Interviewer: The surface this minibinder covers is a helix and some nearby loops on the C-terminal domain of a Bacteroidales TonB protein. The target sequence is: MAAFCISVGLMAQNARHFPQADGERARYNVQIDFRKVYISGICMMLNDGGAVNCCVFNEFGVPAISYTYNIATGKLKIVSIIGKMNRWYIKKMIKRDLAQLMSVLQKDGDGEYTNSRVGVKYSFTILNDTDNGTSE

The starting binder is: DEEFERVLIILESYYEEPGDVSLEEVIKEIVNLSGGSEKEIEKYKKRIEELGVELKEKFLKILDEVAEKIKKQ

Predicted starting complex, target first:
Amino acid sequence: MAAFCISVGLMAQNARHFPQADGERARYNVQIDFRKVYISGICMMLNDGGAVNCCVFNEFGVPAISYTYNIATGKLKIVSIIGKMNRWYIKKMIKRDLAQLMSVLQKDGDGEYTNSRVGVKYSFTILNDTDNGTSE
Amino acid sequence: DEEFERVLIILESYYEEPGDVSLEEVIKEIVNLSGGSEKEIEKYKKRIEELGVELKEKFLKILDEVAEKIKKQ
């Protein structure tokens, strides 16, 4: 269900960095390449007490991956995943790879992670916007 | 071609944490992806050898077990 993801998208101004403090939000452009199959879209993030709630929307606006990342432990938990990707081996890979990527984003802003063992590349680029959710 | 990418992900994921799923489930999934075709399994083995993955010998051993299961069917 996308209710969690929609709530994240309706709130206040997004940070220009990984949301490390409670209540911070951020948006990233996302590209995930599985050789010939990919996700292109946006990840919306909200820090809730050190647990960063994240939802990746594909280019059609459909939630593809929802997960939480715990800043203190570095552990990632997949909350939901679109049916085409809902296979144990895909979830296991994504869980591990996204946790590594979140660690990179915390330190550097934008981030890339490549799982060279299976040829999967992840790219999150911070969306710098000035929209604070008011009508323009 | 997409099938091999999934086979590779299965094999890598299995050896990262073997206790999560049984070897029988791994073999069953690969049989399904191959369509029960020994020819497809031989193709996967050749591609594993070409890639030079770290766990090559272990992956090839599992693919041999997959081929054996297909023969028994």

What does that surface offer?

Designer: The target's helix presents Trp88, Tyr89, Ile90 and Met93, with Val118 in a nearby loop. Around these aromatic and aliphatic groups lie positive side chains, including Arg35, Arg87, Lys92, Arg96 and Arg117. Every structure and outcome here is computed, and none is confirmed by experiment. Each trial mutates the best binder so far, which we call the reference.

Interviewer: Should Ile9→Leu, in the binder's first helix, be considered a downgrade from the starting design?

Designer: Yes, a predicted downgrade. Isoleucine nestles against the target's Tyr89, Ile90, Met93 and Val118, while leucine keeps only Tyr89 and Met93. The binder shifts, its Glu29 gaining a hydrogen bond to Tyr89 as its Arg6 loses one. The two side chains are isomers, so shape seems to matter here.

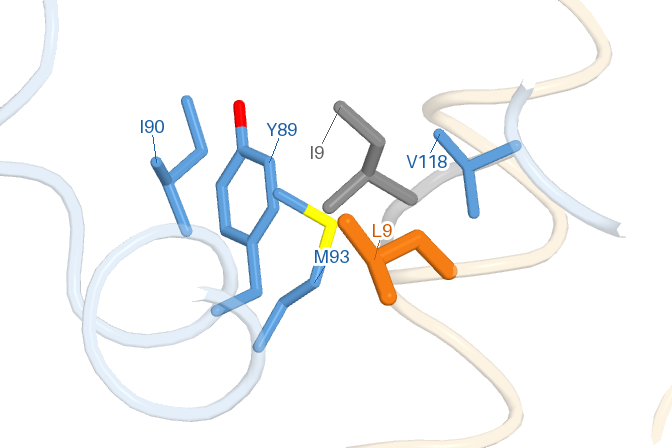
Ile9→Leu, with the old side chain in gray, the new in orange, and target residues Tyr89, Ile90, Met93 and Val118 in blue. Only one of the repeated predictions is pictured each time, with dashes for its possible hydrogen bonds; the description keeps to bonds found in a majority of the models.

Interviewer: Does Ile9→Val favour binding or disfavour it?

Designer: It strongly disfavours it in the prediction, which finds no reliable placement for the binder. Valine keeps isoleucine's branching but is a carbon shorter, so it probably underfills that hydrophobic patch.

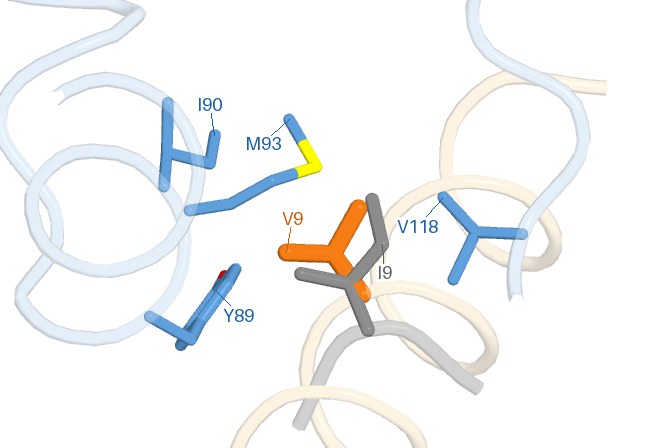
Ile9→Val beside target residues Tyr89, Ile90, Met93 and Val118.

Interviewer: Is binding impaired by Val26→Leu, in the second helix?

Designer: Yes, severely, as modelled. Valine only grazes the target's Trp88, and with leucine the docking becomes uncertain. So slight a contact doesn't explain the loss, though a larger side chain might disturb how the binder's helices fit together.

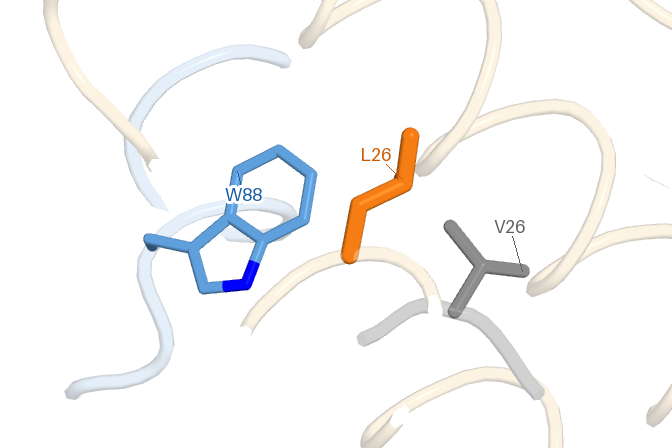
Val26→Leu near the target's Trp88.

Interviewer: Would Ile9→Thr be a step down from the reference?

Designer: Yes, a large predicted drop, with no trustworthy complex. Threonine is about valine's size and brings a hydroxyl to a greasy site. Together, the three replacements suggest this position needs isoleucine's length and branching.

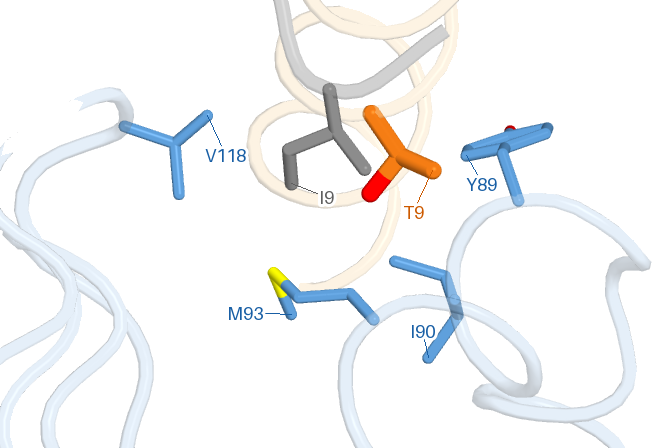
Ile9→Thr laid onto the earlier pose, with target residues Tyr89, Ile90, Met93 and Val118.

Interviewer: Does Val21→Ile, in the loop between the first two helices, help or hinder?

Designer: Neither, the prediction suggests. Both side chains rest against the target's Trp88, and the extra carbon finds no new partner. Valine stays.

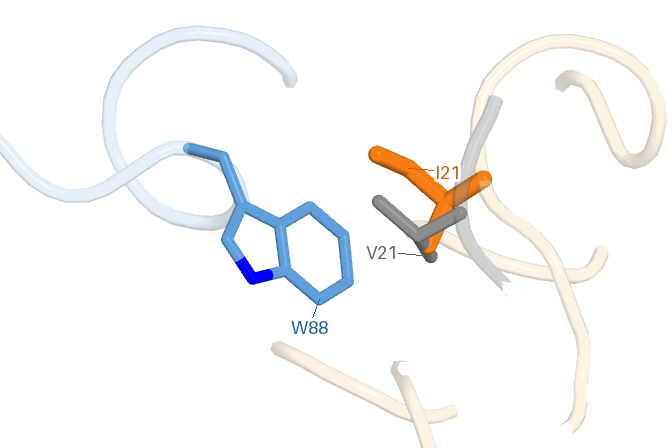
Val21→Ile beside the target's Trp88.

Interviewer: Does binding suffer with Glu29→Ala, in the second helix?

Designer: Yes, it is predicted to suffer badly. Glutamate lies against the target's Tyr89, and with alanine the binder has no well-defined position. A methyl group probably cannot reach that ring, and it also gives up a negative charge facing a positive surface.

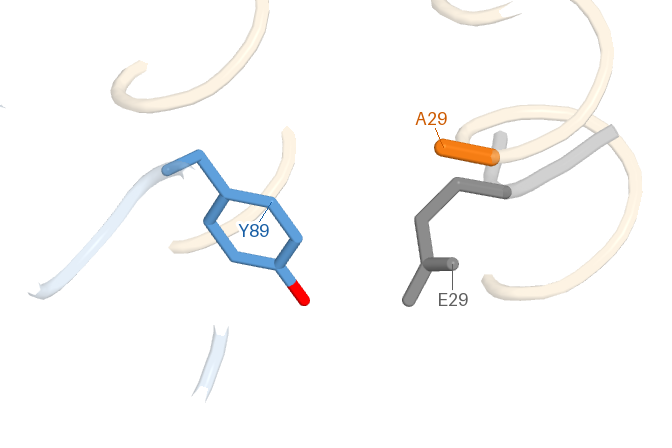
Glu29→Ala beside the target's Tyr89.

Interviewer: Should we count Glu25→Lys, on the same helix, as a downgrade?

Designer: No, a predicted upgrade. Glutamate has no steady contact with the target, whereas lysine lies against its Trp88. Lysine's long hydrocarbon stem suits an indole ring, and its charge can interact favourably with an aromatic face, which may explain the gain. The Lys25 design becomes the reference.

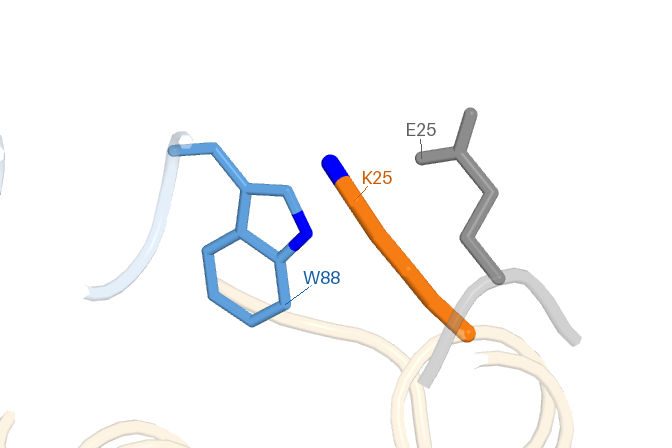
Glu25→Lys beside the target's Trp88.

Interviewer: Which way does Glu17→Leu, in the loop after the first helix, move binding?

Designer: Sharply downward, by the computation. In the reference, this glutamate forms a salt bridge with the target's Lys92. Leucine cannot pair with a charge, and the variant has no dependable binding arrangement, so that bridge may help hold the loop in place.

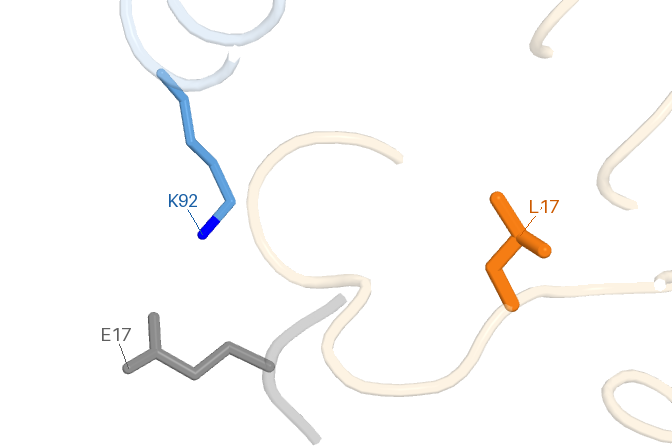
Glu17→Leu laid onto the earlier pose, near the target's Lys92.

Interviewer: Is binding weakened by Arg6→Lys, in the first helix?

Designer: Yes, greatly weakened in the model. Despite sitting near the target's like-charged Arg87, arginine hydrogen-bonds to its Lys84 backbone and to Tyr89, and leans on that ring. Lysine merely brushes Tyr89. It apparently keeps the unfavourable charge without the contacts that compensate.

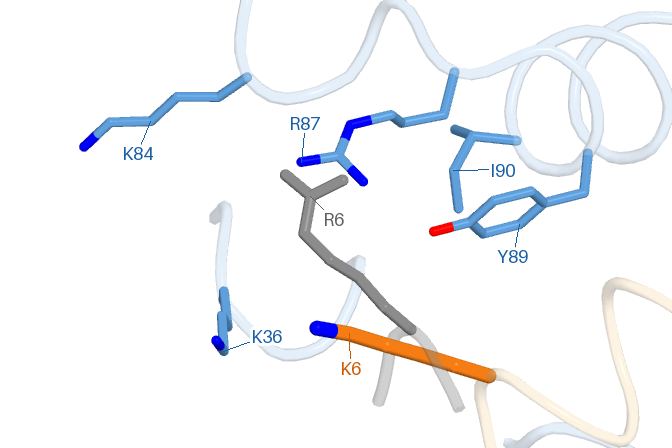
Arg6→Lys among target residues Lys36, Lys84, Arg87 and Tyr89.

Interviewer: And is Arg6→Asp a downgrade from the reference?

Designer: No, the prediction makes it essentially a lateral move. Aspartate gives up the backbone bond but forms salt bridges with the target's Lys36 and Arg87, and the binder's Glu2 also meets Lys36. Like arginine, and unlike lysine, it hydrogen-bonds to Tyr89 and sits against it. That contact seems to matter more than the sign of the charge. Arginine stays.

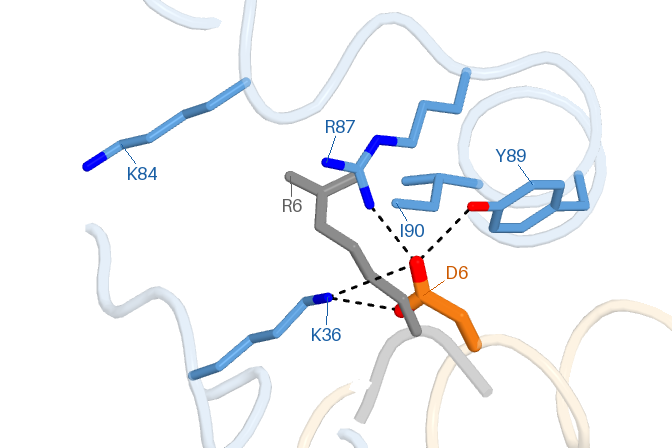
Arg6→Asp among target residues Lys36, Lys84, Arg87 and Tyr89.

Interviewer: Does Glu5→Lys, next door, work for binding or against it?

Designer: Heavily against it, as computed. Glutamate lies along the target's Arg35 and hydrogen-bonds to its Lys36 backbone. With lysine, no convincing complex emerges, plausibly because a positive charge now faces two positive neighbours.

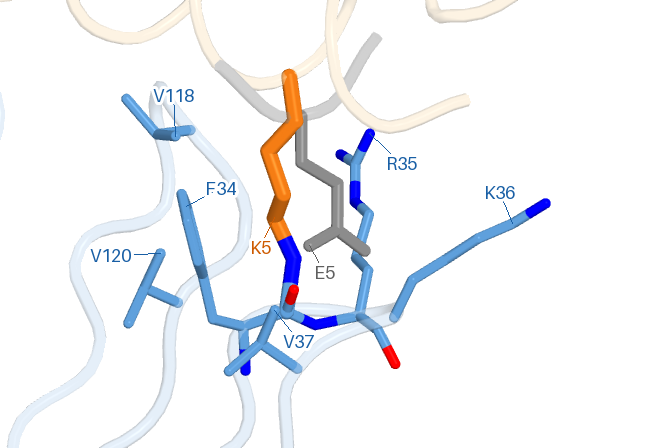
Glu5→Lys near target residues Phe34, Arg35 and Lys36.

Interviewer: Is binding harmed by Asp20→Trp, in the loop?

Designer: Yes, the predicted harm is large, and the binder's placement becomes doubtful. Aspartate forms a salt bridge with the target's Lys92, which a bulky, neutral ring cannot reproduce. As at binder position 17, the loop seems to need an acid facing that lysine.

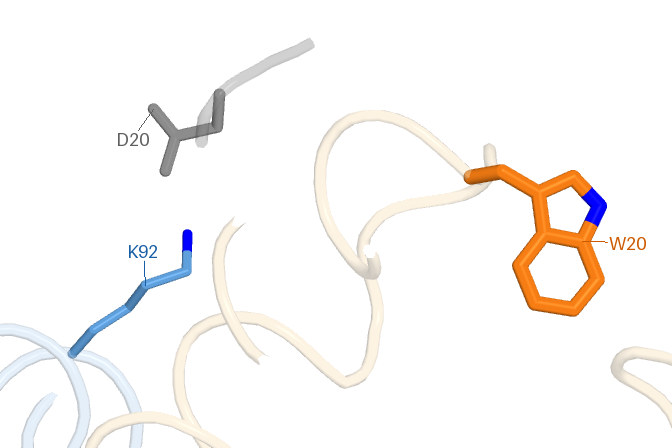
Asp20→Trp laid onto the earlier pose, near the target's Lys92.

Interviewer: Does Ser13→Leu, in the first helix, rank below the reference?

Designer: Yes, it is predicted to be worse. Serine touches the target's Lys92, and leucine keeps that contact while adding Tyr89. The contacts don't explain the decline, though the extra bulk may crowd a close approach between helices.

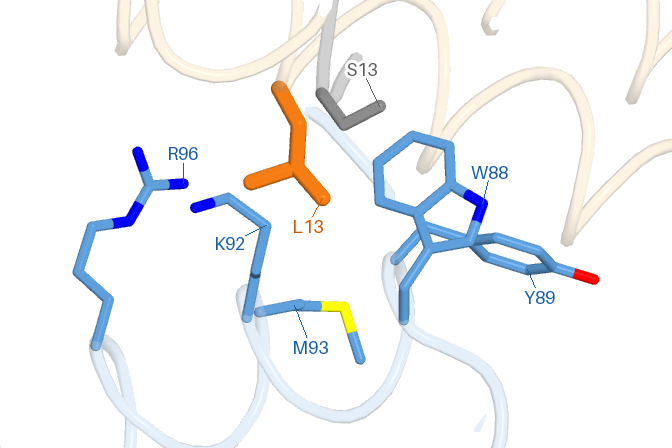
Ser13→Leu near target residues Trp88, Tyr89 and Lys92.

Interviewer: Does Glu12→Asp, just before it, favour binding or disfavour it?

Designer: It strongly favours predicted binding. Both acids touch the target's Arg117 and Val118 and form a salt bridge with Arg117, so the local contacts don't account for the gain. Elsewhere, the binder's Val21 now meets the target's Lys92, and its Glu29 meets Trp88. Perhaps the shorter acid lets the whole binder seat more snugly. Asp12 joins Lys25 in the reference.

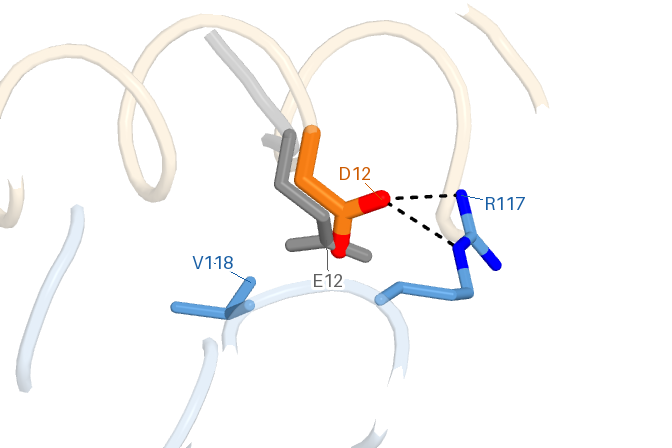
Glu12→Asp beside target residues Arg117 and Val118.

Interviewer: Is binding impaired by Leu8→Lys, a turn earlier on that helix?

Designer: Yes, impaired in the prediction. Leucine makes only glancing contact with the target's Arg35 and Val118. Lysine gains a hydrogen bond to the Val118 backbone, but that may not repay the cost of adding positive charge near Arg35.

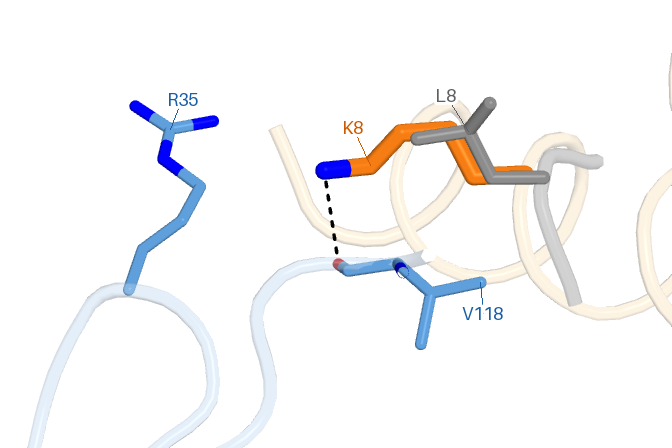
Leu8→Lys near target residues Arg35 and Val118.

Interviewer: Would Leu8→Ile be a downgrade?

Designer: No, the two are computed to be about level. Isoleucine settles more fully against the target's Val118, and the binder's Glu2 gains a salt bridge with the target's Lys84, without a clear benefit. Either hydrophobic side chain seems acceptable at this edge, and leucine stays.

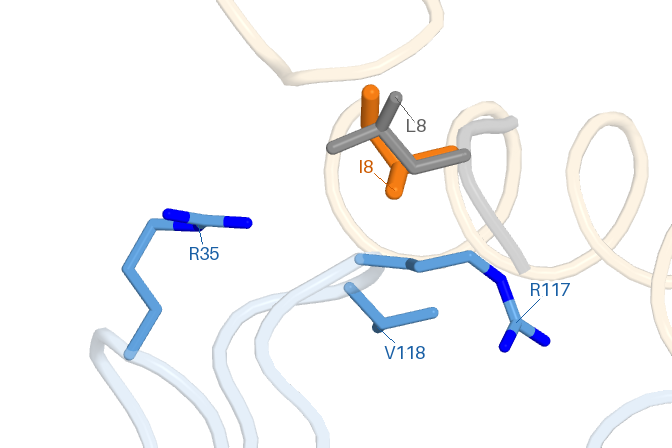
Leu8→Ile near target residues Arg35, Arg117 and Val118.

Interviewer: Does Ile10→Val, also in the first helix, help or hurt?

Designer: Neither, it seems from the model. Isoleucine touches the target's Tyr89, and valine touches both Tyr89 and Trp88. The same shortening that is so costly at binder position 9 is tolerated here, presumably because the fit is looser. The reference keeps isoleucine.

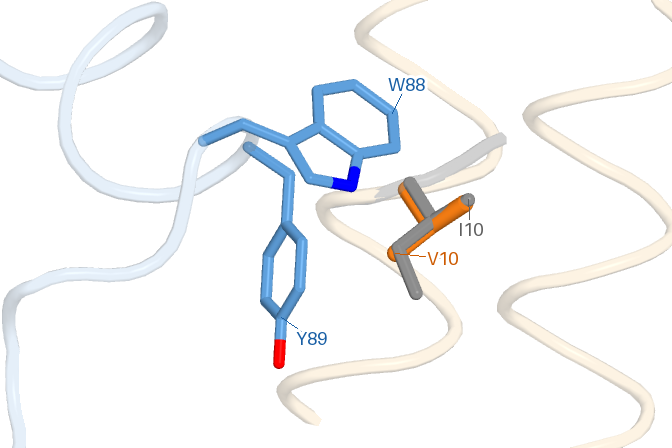
Ile10→Val beside target residues Trp88 and Tyr89.

Interviewer: Does binding suffer with Glu16→Trp, at the end of that helix?

Designer: Yes, predicted binding is poorer. Glutamate lies against the target's Lys92 and Arg96 and forms a salt bridge with Arg96. The tryptophan variant docks differently, its ring among the target's Phe34, Val37, Met85 and Ile90. The ring may be too large for the original site, or drawn to those hydrophobic residues.

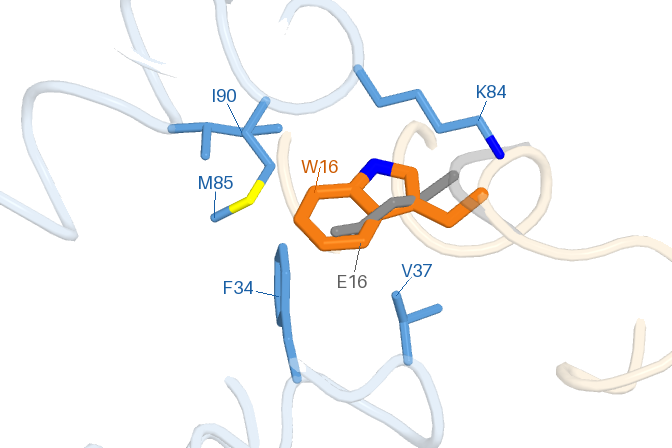
Glu16→Trp with the old binder laid onto the new pose, near target residues Phe34, Val37, Met85 and Ile90.

Interviewer: Should Glu16→Ala be considered a downgrade?

Designer: No, it is a predicted upgrade, and it is carried forward. Alanine loses the salt bridge and the contact with the target's Lys92 but still touches its Arg96. So losing the bridge is unlikely to explain the tryptophan result by itself. A small, helix-favouring side chain may simply fit better, and exposed salt bridges often contribute little.

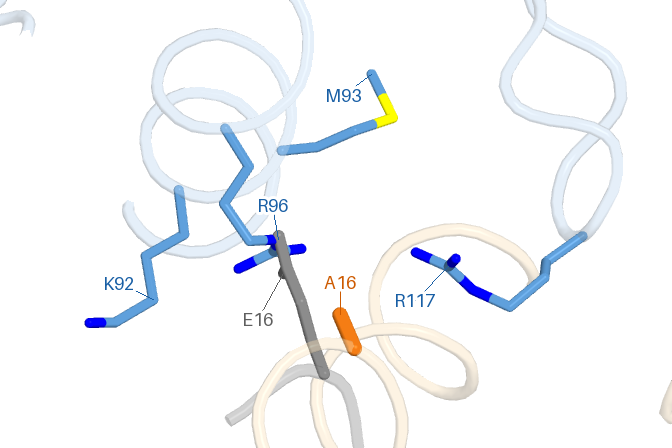
Glu16→Ala near target residues Lys92, Met93 and Arg96.

Interviewer: Which design comes out best overall?

Designer: The one carrying Glu25→Lys, Glu12→Asp and Glu16→Ala. It is predicted to bind far better than the start, with a confidently modelled interface. Its sequence is: DEEFERVLIILDSYYAEPGDVSLEKVIKEIVNLSGGSEKEIEKYKKRIEELGVELKEKFLKILDEVAEKIKKQ

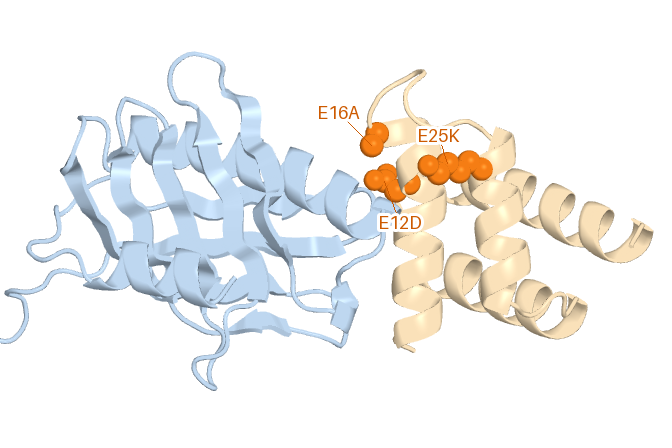
The final complex, with the target in pale blue, the binder in pale orange and the side chains that differ from the start as orange spheres.

Interviewer: What does this target want from a binder?

Designer: The predictions favour a closely fitted hydrophobic centre, with isoleucine at binder position 9 against the target's Phe34, Tyr89, Ile90 and Met93. They also favour covering the target's Trp88 and Tyr89, using a branched hydrophobic residue at binder positions 10 and 21, lysine at 25 and glutamate at 29. Position 6 needs a side chain that hydrogen-bonds to Tyr89, either arginine or aspartate.

Around that centre, they favour acids facing particular positive groups: the binder's Glu5 by the target's Arg35, Asp12 by Arg117, and Glu17 and Asp20 toward Lys92. Binder positions 13 and 16 do best small, with serine and alanine.

The predictions argue against lysine at binder positions 5, 6 and 8, extra bulk at 13, 16 and 26, and shortening or reshaping Ile9. They also warn against judging a mutation by its contacts alone, since a new hydrogen bond can accompany a worse design and a lost salt bridge a better one.